# Substitutions in a minibinder against a Bacillota DUF3168 domain-containing protein

The starting design was a 63-residue, three-helix minibinder that lay with its first helix across strands and loops of the target, a DUF3168 domain-containing protein from Bacillota. All structures and outcomes here came from prediction, not from an assay.

Target sequence (possibly one domain of the protein): MTLKEIRDWLKPKVPGIGNAYIGRTDPAKEKSICVYGRASSPDTIAVGGLANTSTATKGISILVQWSKDPDAAEVKAKSIYDIFKGTHAVINGTECFFNMLNNEPVPVGINDKDIYEYVIDLNIVYKRG

Starting design: SNFSADQLAMLELLILYLADQVEMYGSYEIAPQYAEYLEGLSEEDRKWFYEELRKEVEARRAR

Predicted structure:
């Protein structure tokens, strides 16, 4: 499961979105999200190696770079968080569910272009192909 | 059980994930959002889930 597949799945689910980036954002762009790979706990080798596990885990972070209005930024960050919380999805033909690492979006401050930013950290658990 | 197709797919994948945890760590932990979901199920559906999990764990031990 790739970051491109996740970004492409997520973008149409975010009402009013402008841009959905991977690995790098334009700090001047409101109504934007960016998908980053995050170090997850490595798959611990089961007896006989990784071939014995039925699932894999991909750690990601979603940067929500939405608004210069702090209230609008918070509301949008929570709505994006709720796309993942407690849901099942099929991303590019792969069944998955989401483990949220925090109980809400994490405010990470204001960027150099006065946009309020939130981070959503999660693990995607998916069936091995 | 009376699961929708999406609910069943989620629960079957969750079972596989928890069985992986047992195989890797000797135990499992269910994230709070899924623990809450399971507590909201009927007693019959919750029993089905834990029975399927137990069967999956036992099947892996036998291979």
């Amino acid at each position: 499961m790739t970051l491109k597949e996740i970004r492409d799945w997520l973008k149409p689910k975010v009402p009013g979105i402008g841009n959905a980036y991977i690995g790098r954002t334009d700090p001047a762009k409101e109504k934007s999200i960016c998908v980053y790979g995050r170090a997850s706990s490595p798959d611990t080798i089961a007896v006989g190696g990784l071939a014995n596990t039925s699932t894999a885990t991909k750690g990601i972070s979603i940067l929500v770079q939405w608004s210069k209005d702090p209230d609008a930024a918070e509301v949008k960050a929570k709505s994006i968080y709720d796309i993942f919380k407690g849901t099942h999805a099929v991303i590019n033909g792969t069944e998955c569910f989401f483990n949220m690492l925090n109980n809400e979006p994490v405010p990470v401050g204001i960027n150099d272009k006065d946009i309020y930013e939130y981070v959503i950290d999660l693990n995607i658990v998916y069936k091995r192909g | 059980s009376n699961f929708s197709a999406d609910q069943l797919a989620m629960l079957e994948l969750l079972i596989l994930y928890l069985a992986d945890q047992v195989e890797m760590y000797g135990s499992y932990e269910i994230a709070p959002q899924y623990a809450e979901y399971l507590e909201g199920l009927s007693e019959e559906d919750r029993k089905w889930f834990y029975e399927e999990l137990r069967k999956e764990v036992e099947a892996r031990r036998a291979r």

Along binder helix 1, A9 and M10 met target H88, while L13, L14 and Y17 gathered around target F97. Farther on, binder L16, D20, E23 and M24 reached target A46 and the T53–T55 segment, where D20 formed hydrogen bonds. Binder Y34, in helix 2, hydrogen-bonded to the backbone of target F98, and R60, in helix 3, to target S54.

Each mutant was built on and compared with the reference, the best design up to that point.

## 1. L16A+Y17L+R60L

This mutant scored far below the starting design and could not be placed confidently on the target. Binder L16 and R60 had engaged target S54, and Y17 had covered target F97 and V125. Smaller side chains and the removal of a hydrogen-bond donor may have weakened both patches.

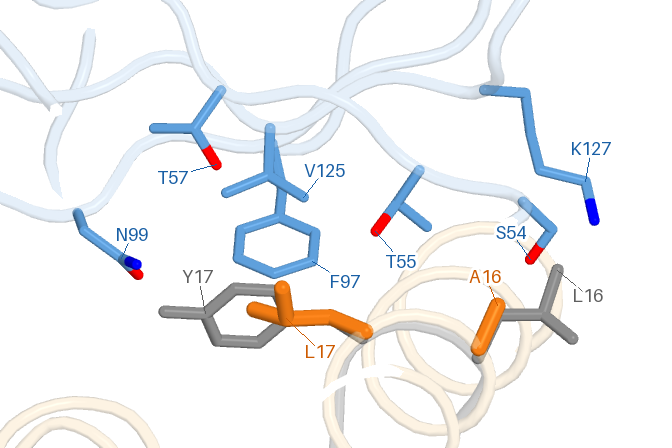
Y17L and L16A near target S54, F97 and V125, with old side chains gray, new ones orange and target residues blue. Each close-up shows one of several predicted models, with close polar atoms joined by dashes; the text follows the consensus of the predictions, so the two can differ.

## 2. L16H+D20T+Y34W

These substitutions brought a large predicted loss, with no reliable binding pose. Threonine lacks the charge and reach of binder D20, which had hydrogen-bonded to target S54 and T55. Tryptophan added bulk beside target F98, and histidine added polarity beside target S54. Any of these could have contributed.

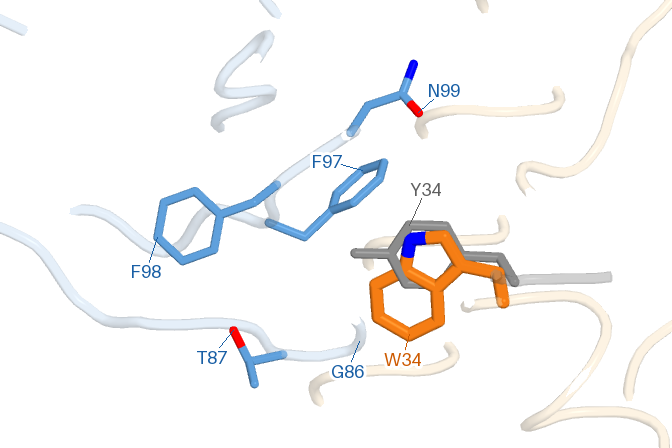
Y34W near target G86, F97 and F98.

## 3. M10F+Y25L+Q33V

The mutant scored above the starting design and became the reference. Binder F10 contacted target F97 as well as H88, plausibly because a flat ring suits two aromatic neighbors. V33 settled against target G86, which glutamine had only grazed, while L25 made no lasting contact. Binder Y17 gained a hydrogen bond to target N99, and A9 loosened from target H88. No substitution could be credited alone.

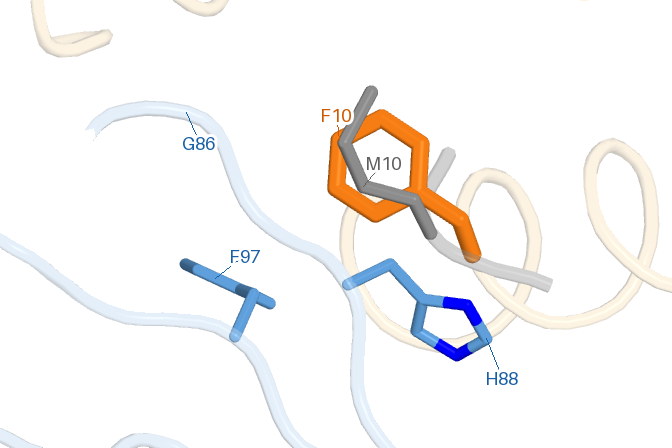
M10F near target G86, H88 and F97.

## 4. F10R

F10R alone caused a large predicted loss and left the pose uncertain. The binder's phenyl ring had rested against target H88 and F97, and a flexible, charged side chain was probably a poor replacement on that aromatic surface.

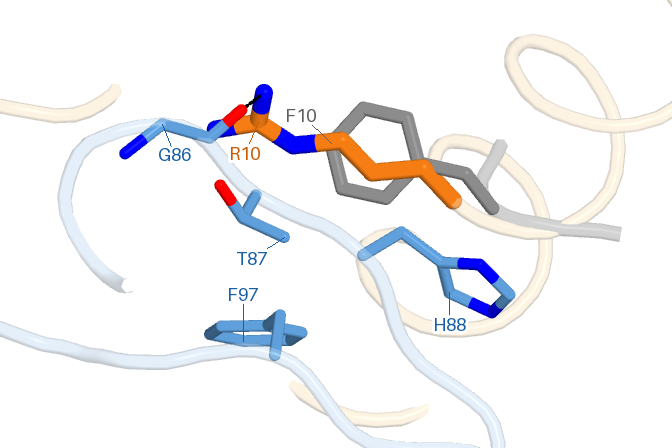
F10R near target H88 and F97.

## 5. L16P+Y17I+E23R

The combination scored far below the reference, and no dependable complex emerged. Proline probably distorted binder helix 1 where L16 had met target S54 and K127. Isoleucine removed the ring that lay on target F97 and V125, along with the hydroxyl for target N99. The charge reversal affected a residue that only brushed target N52.

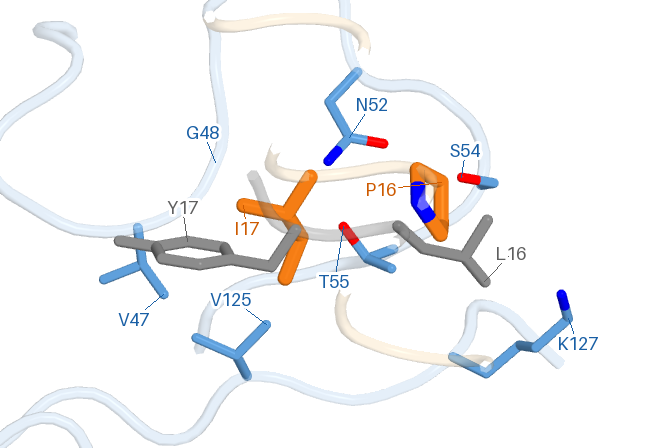
Y17I and L16P near target S54, V125 and K127.

## 6. D20N

Changing this acid to its amide gave a large predicted loss. Binder D20 had hydrogen-bonded to the backbone of target S54 and T55 and to the T55 side chain. In a shifted pose, N20 instead bonded to target N99 and touched V125, and binder L16 and R60 lost target S54. The two residues are similar in size, so the carboxylate, with two accepting oxygens, appeared to hold the helix in register.

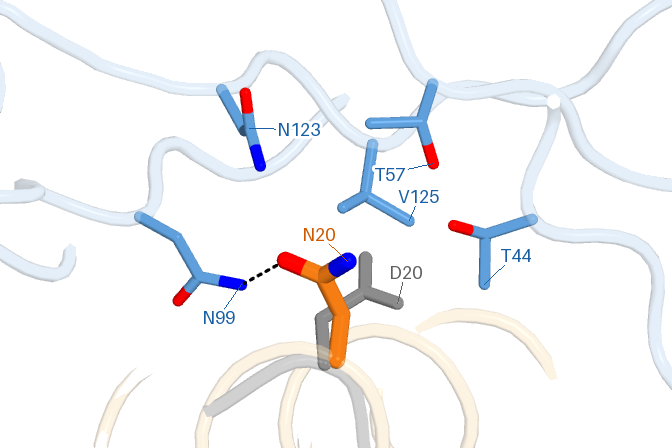
D20N near target N99 and V125, with the old binder laid onto the new pose.

## 7. Y17A+Q21A+M24L

This mutant scored well below the reference. Binder A17 still touched target F97 but reached neither V125 nor N99, and L24 only skimmed target T53, against which methionine had packed. Binder position 21 had no stable contact before or after, so reduced packing at 17 and 24 was the likelier cause.

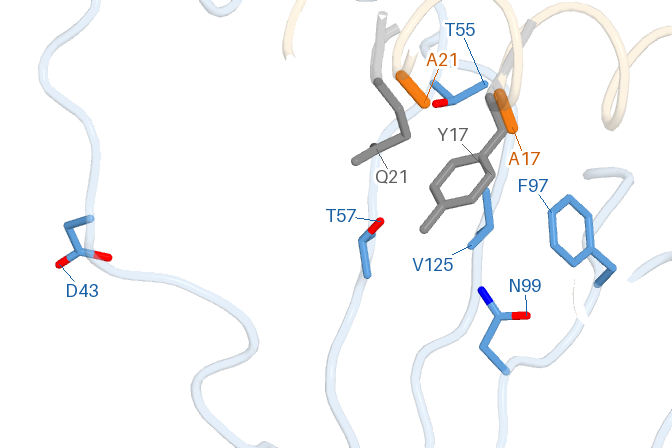
Y17A and Q21A near target F97, N99 and V125.

## 8. D6E+L13M+Y17V

A large predicted loss followed, and the binder had no well-defined placement. Binder L13 had fitted against target E95, C96, F97 and K127, with Y17 alongside on F97 and V125. Flexible methionine and short valine may have filled this surface poorly. Binder D6 had been marginal, just reaching target H88.

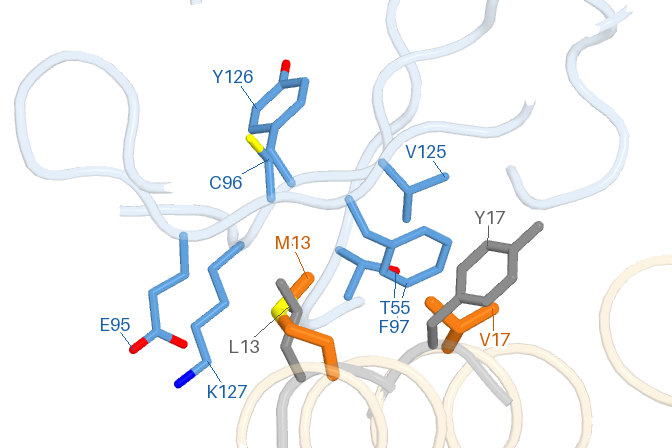
L13M and Y17V near target E95, F97, V125 and K127.

## 9. Y17M+M24S+R60N

The three substitutions scored far below the reference. Binder M17 preserved contact with target F97 and V125, without the bond to N99. S24 gave up the packing on target T53 and only grazed T44–A46, N60 lost the bond to target S54, and binder D20 no longer packed on S54. A weaker hold on the target loop may have mattered as much as the missing ring.

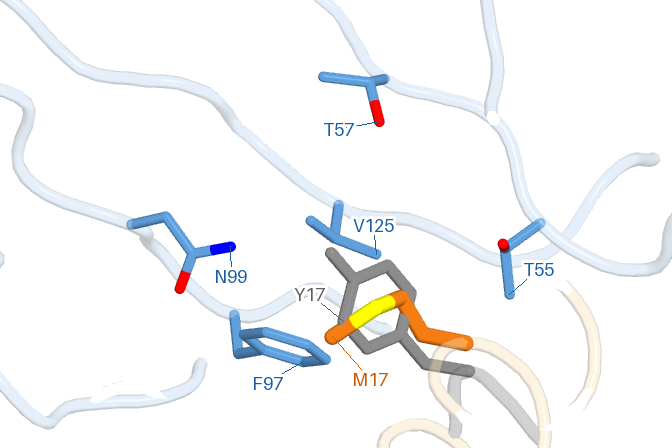
Y17M near target F97, N99 and V125.

## 10. L13V+Y17S+L25F

The predicted loss was large, and the pose was unreliable. Binder positions 13 and 17, a helical turn apart, both shrank, probably leaving target F97 and V125 poorly covered. Phenylalanine replaced a leucine that had no persistent target contact.

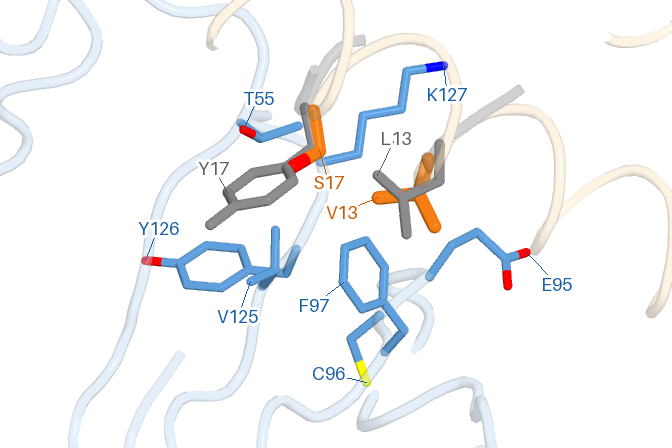
L13V and Y17S near target C96, F97 and V125.

## 11. F10R+M24L+V33I

This mutant fell far below the reference and yielded no confident complex. F10R had done the same alone, so removing the ring from target H88 and F97 was a sufficient explanation. The effects of M24L beside target T53 and V33I beside target G86 remained unknown.

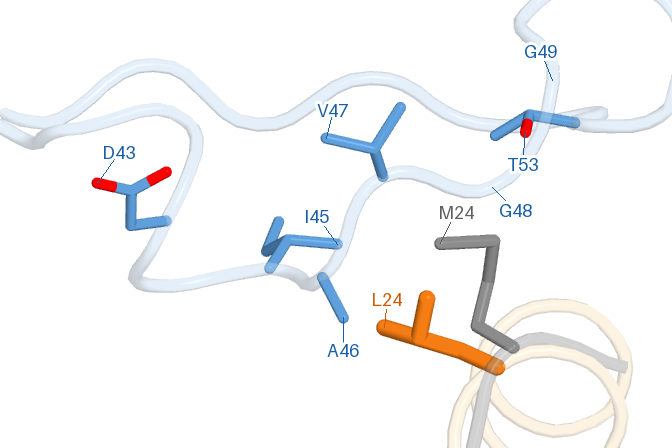
M24L near target I45, A46 and T53.

## 12. F10Q

Glutamine at binder position 10 produced a large predicted loss, with no trustworthy pose. Because it is neutral, charge alone was unlikely to explain the F10R result. Both substitutions put a polar group where a hydrophobic ring had met target H88 and F97.

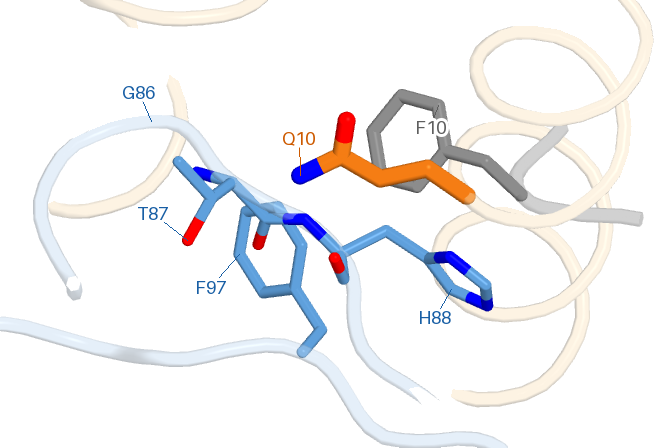
F10Q near target H88 and F97.

## 13. Y17H

Y17H scored far below the reference. Histidine kept the contacts with target F97 and V125 and hydrogen-bonded to T55 in place of N99. Binder A9 and M24 gained contacts with target H88 and T44, respectively, but V33 and Y34 left target G86, and Y34 lost its bond to the target F98 backbone. The smaller, more polar ring may have seated the binder in a way that cost helix 2 its hold.

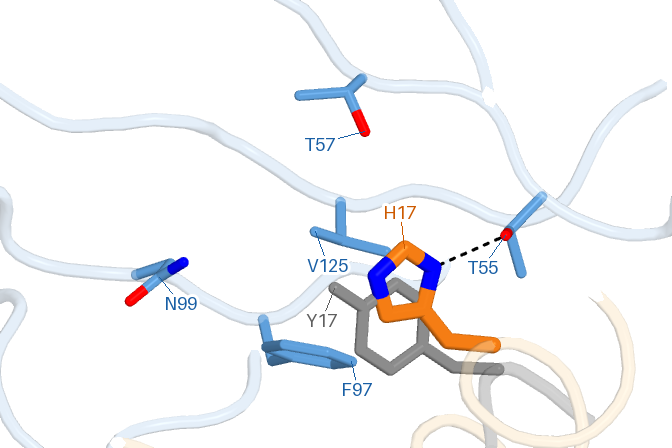
Y17H near target T55, F97 and V125.

## 14. F10E+Y17W+R60A

These changes led to a large predicted loss and an unresolved pose. Glutamate put a charge against target H88 and F97, alanine removed the bond to target S54, and tryptophan enlarged the ring over target F97 and V125. With the other two changes present, tolerance for tryptophan could not be judged.

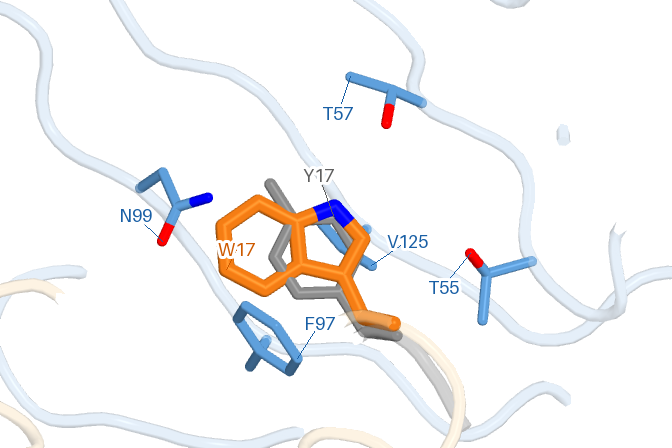
Y17W near target F97, N99 and V125.

## 15. F10N

The asparagine mutant scored far below the reference. Binder N10 still packed against target H88 but no longer reached F97. This suggested that touching H88 was not enough and that the site favored a larger, nonpolar side chain.

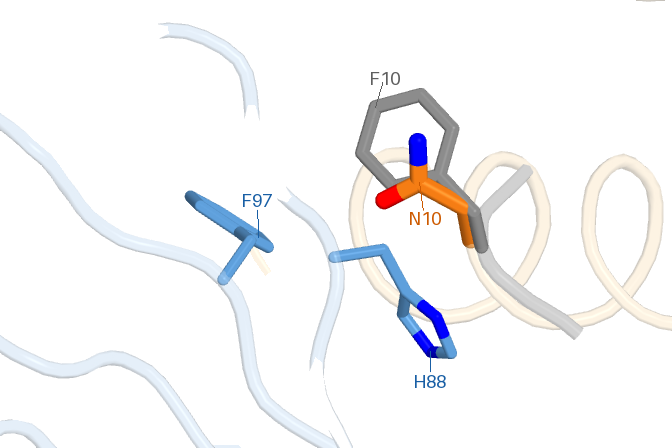
F10N near target H88 and F97.

## 16. A9L+F10Q+Y34T

The outcome was a large predicted loss, with no convincing placement. F10Q alone could account for it. Y34T also removed the binder's ring from target G86, F97 and F98, while A9L enlarged a residue at the margin of target H88 and E95. Neither effect could be separated out.

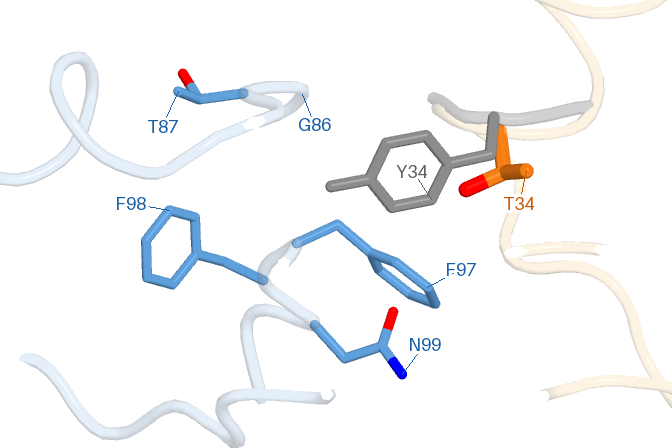
Y34T near target G86, F97 and F98, with the mutant laid onto the earlier design's pose.

## 17. A9M

A9M gave a predicted gain and was carried forward as the reference. Alanine had only brushed target H88 and E95, whereas methionine packed against E95, probably by reaching its aliphatic portion. Binder D6 also gained a hydrogen bond to target H88. The bond from binder Y17 to target N99 disappeared, suggesting that it was dispensable.

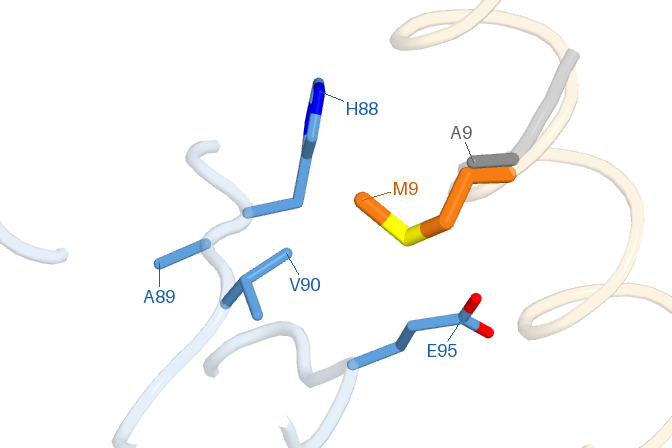
A9M near target H88, V90 and E95.

## 18. M9I+F10Q+L13I

This mutant scored far below the new reference, and its pose was uncertain. It included F10Q, already unfavorable alone in the previous reference. The isoleucines, branched close to the backbone, may also have fitted poorly where binder M9 had met target E95 and L13 had met target E95–F97 and K127.

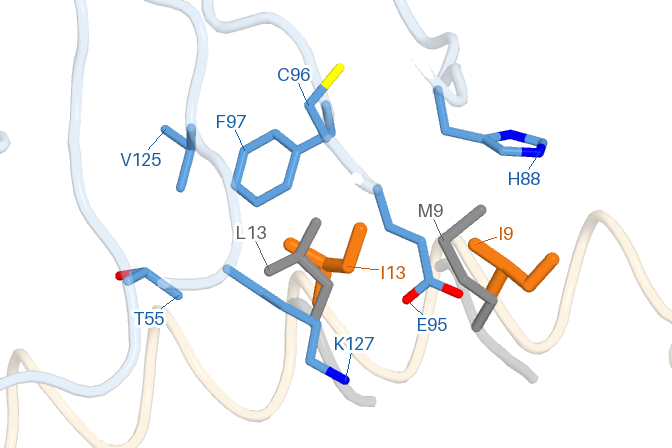
L13I and M9I near target E95, F97 and K127.

## Final design and favored features

The best design was mutant 17, carrying A9M+M10F+Y25L+Q33V. It scored far above the starting design, and its predicted interface was confident.

Final design: SNFSADQLMFLELLILYLADQVEMLGSYEIAPVYAEYLEGLSEEDRKWFYEELRKEVEARRAR

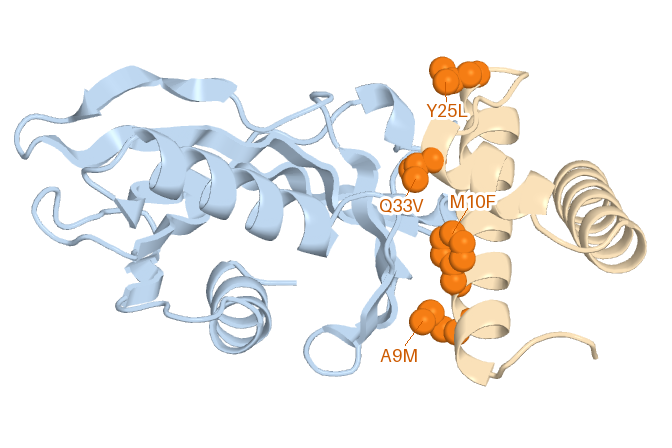
The final complex, with the target pale blue, the binder pale orange and side chains that differ from the start as orange spheres.

The predictions favored hydrophobic coverage of target F97 by binder F10, L13, L14, Y17 and Y34, together with a polar anchor at target S54 and T55. Single substitutions gave the firmest guidance: phenylalanine at binder position 10 to span target H88 and F97, tyrosine over histidine at 17, aspartate over asparagine at 20, and methionine over alanine at 9 to reach target E95.

Other final contacts were not tested individually. Binder Y34 hydrogen-bonded to the backbone of target T87 and F98, D6 to target H88, and R60 to target S54. Binder L16 packed against target S54, M24 against target T44–A46 and T53, and V33 against target G86.

The models disfavored polar or charged side chains at binder position 10 and removal of the carboxylate at 20. Every mutant that replaced L13, L16 or Y17 also scored far lower, although most carried several changes. Overall, the predictions favor keeping the hydrophobic center and the aspartate anchor intact while extending nonpolar contact at the edge of the interface.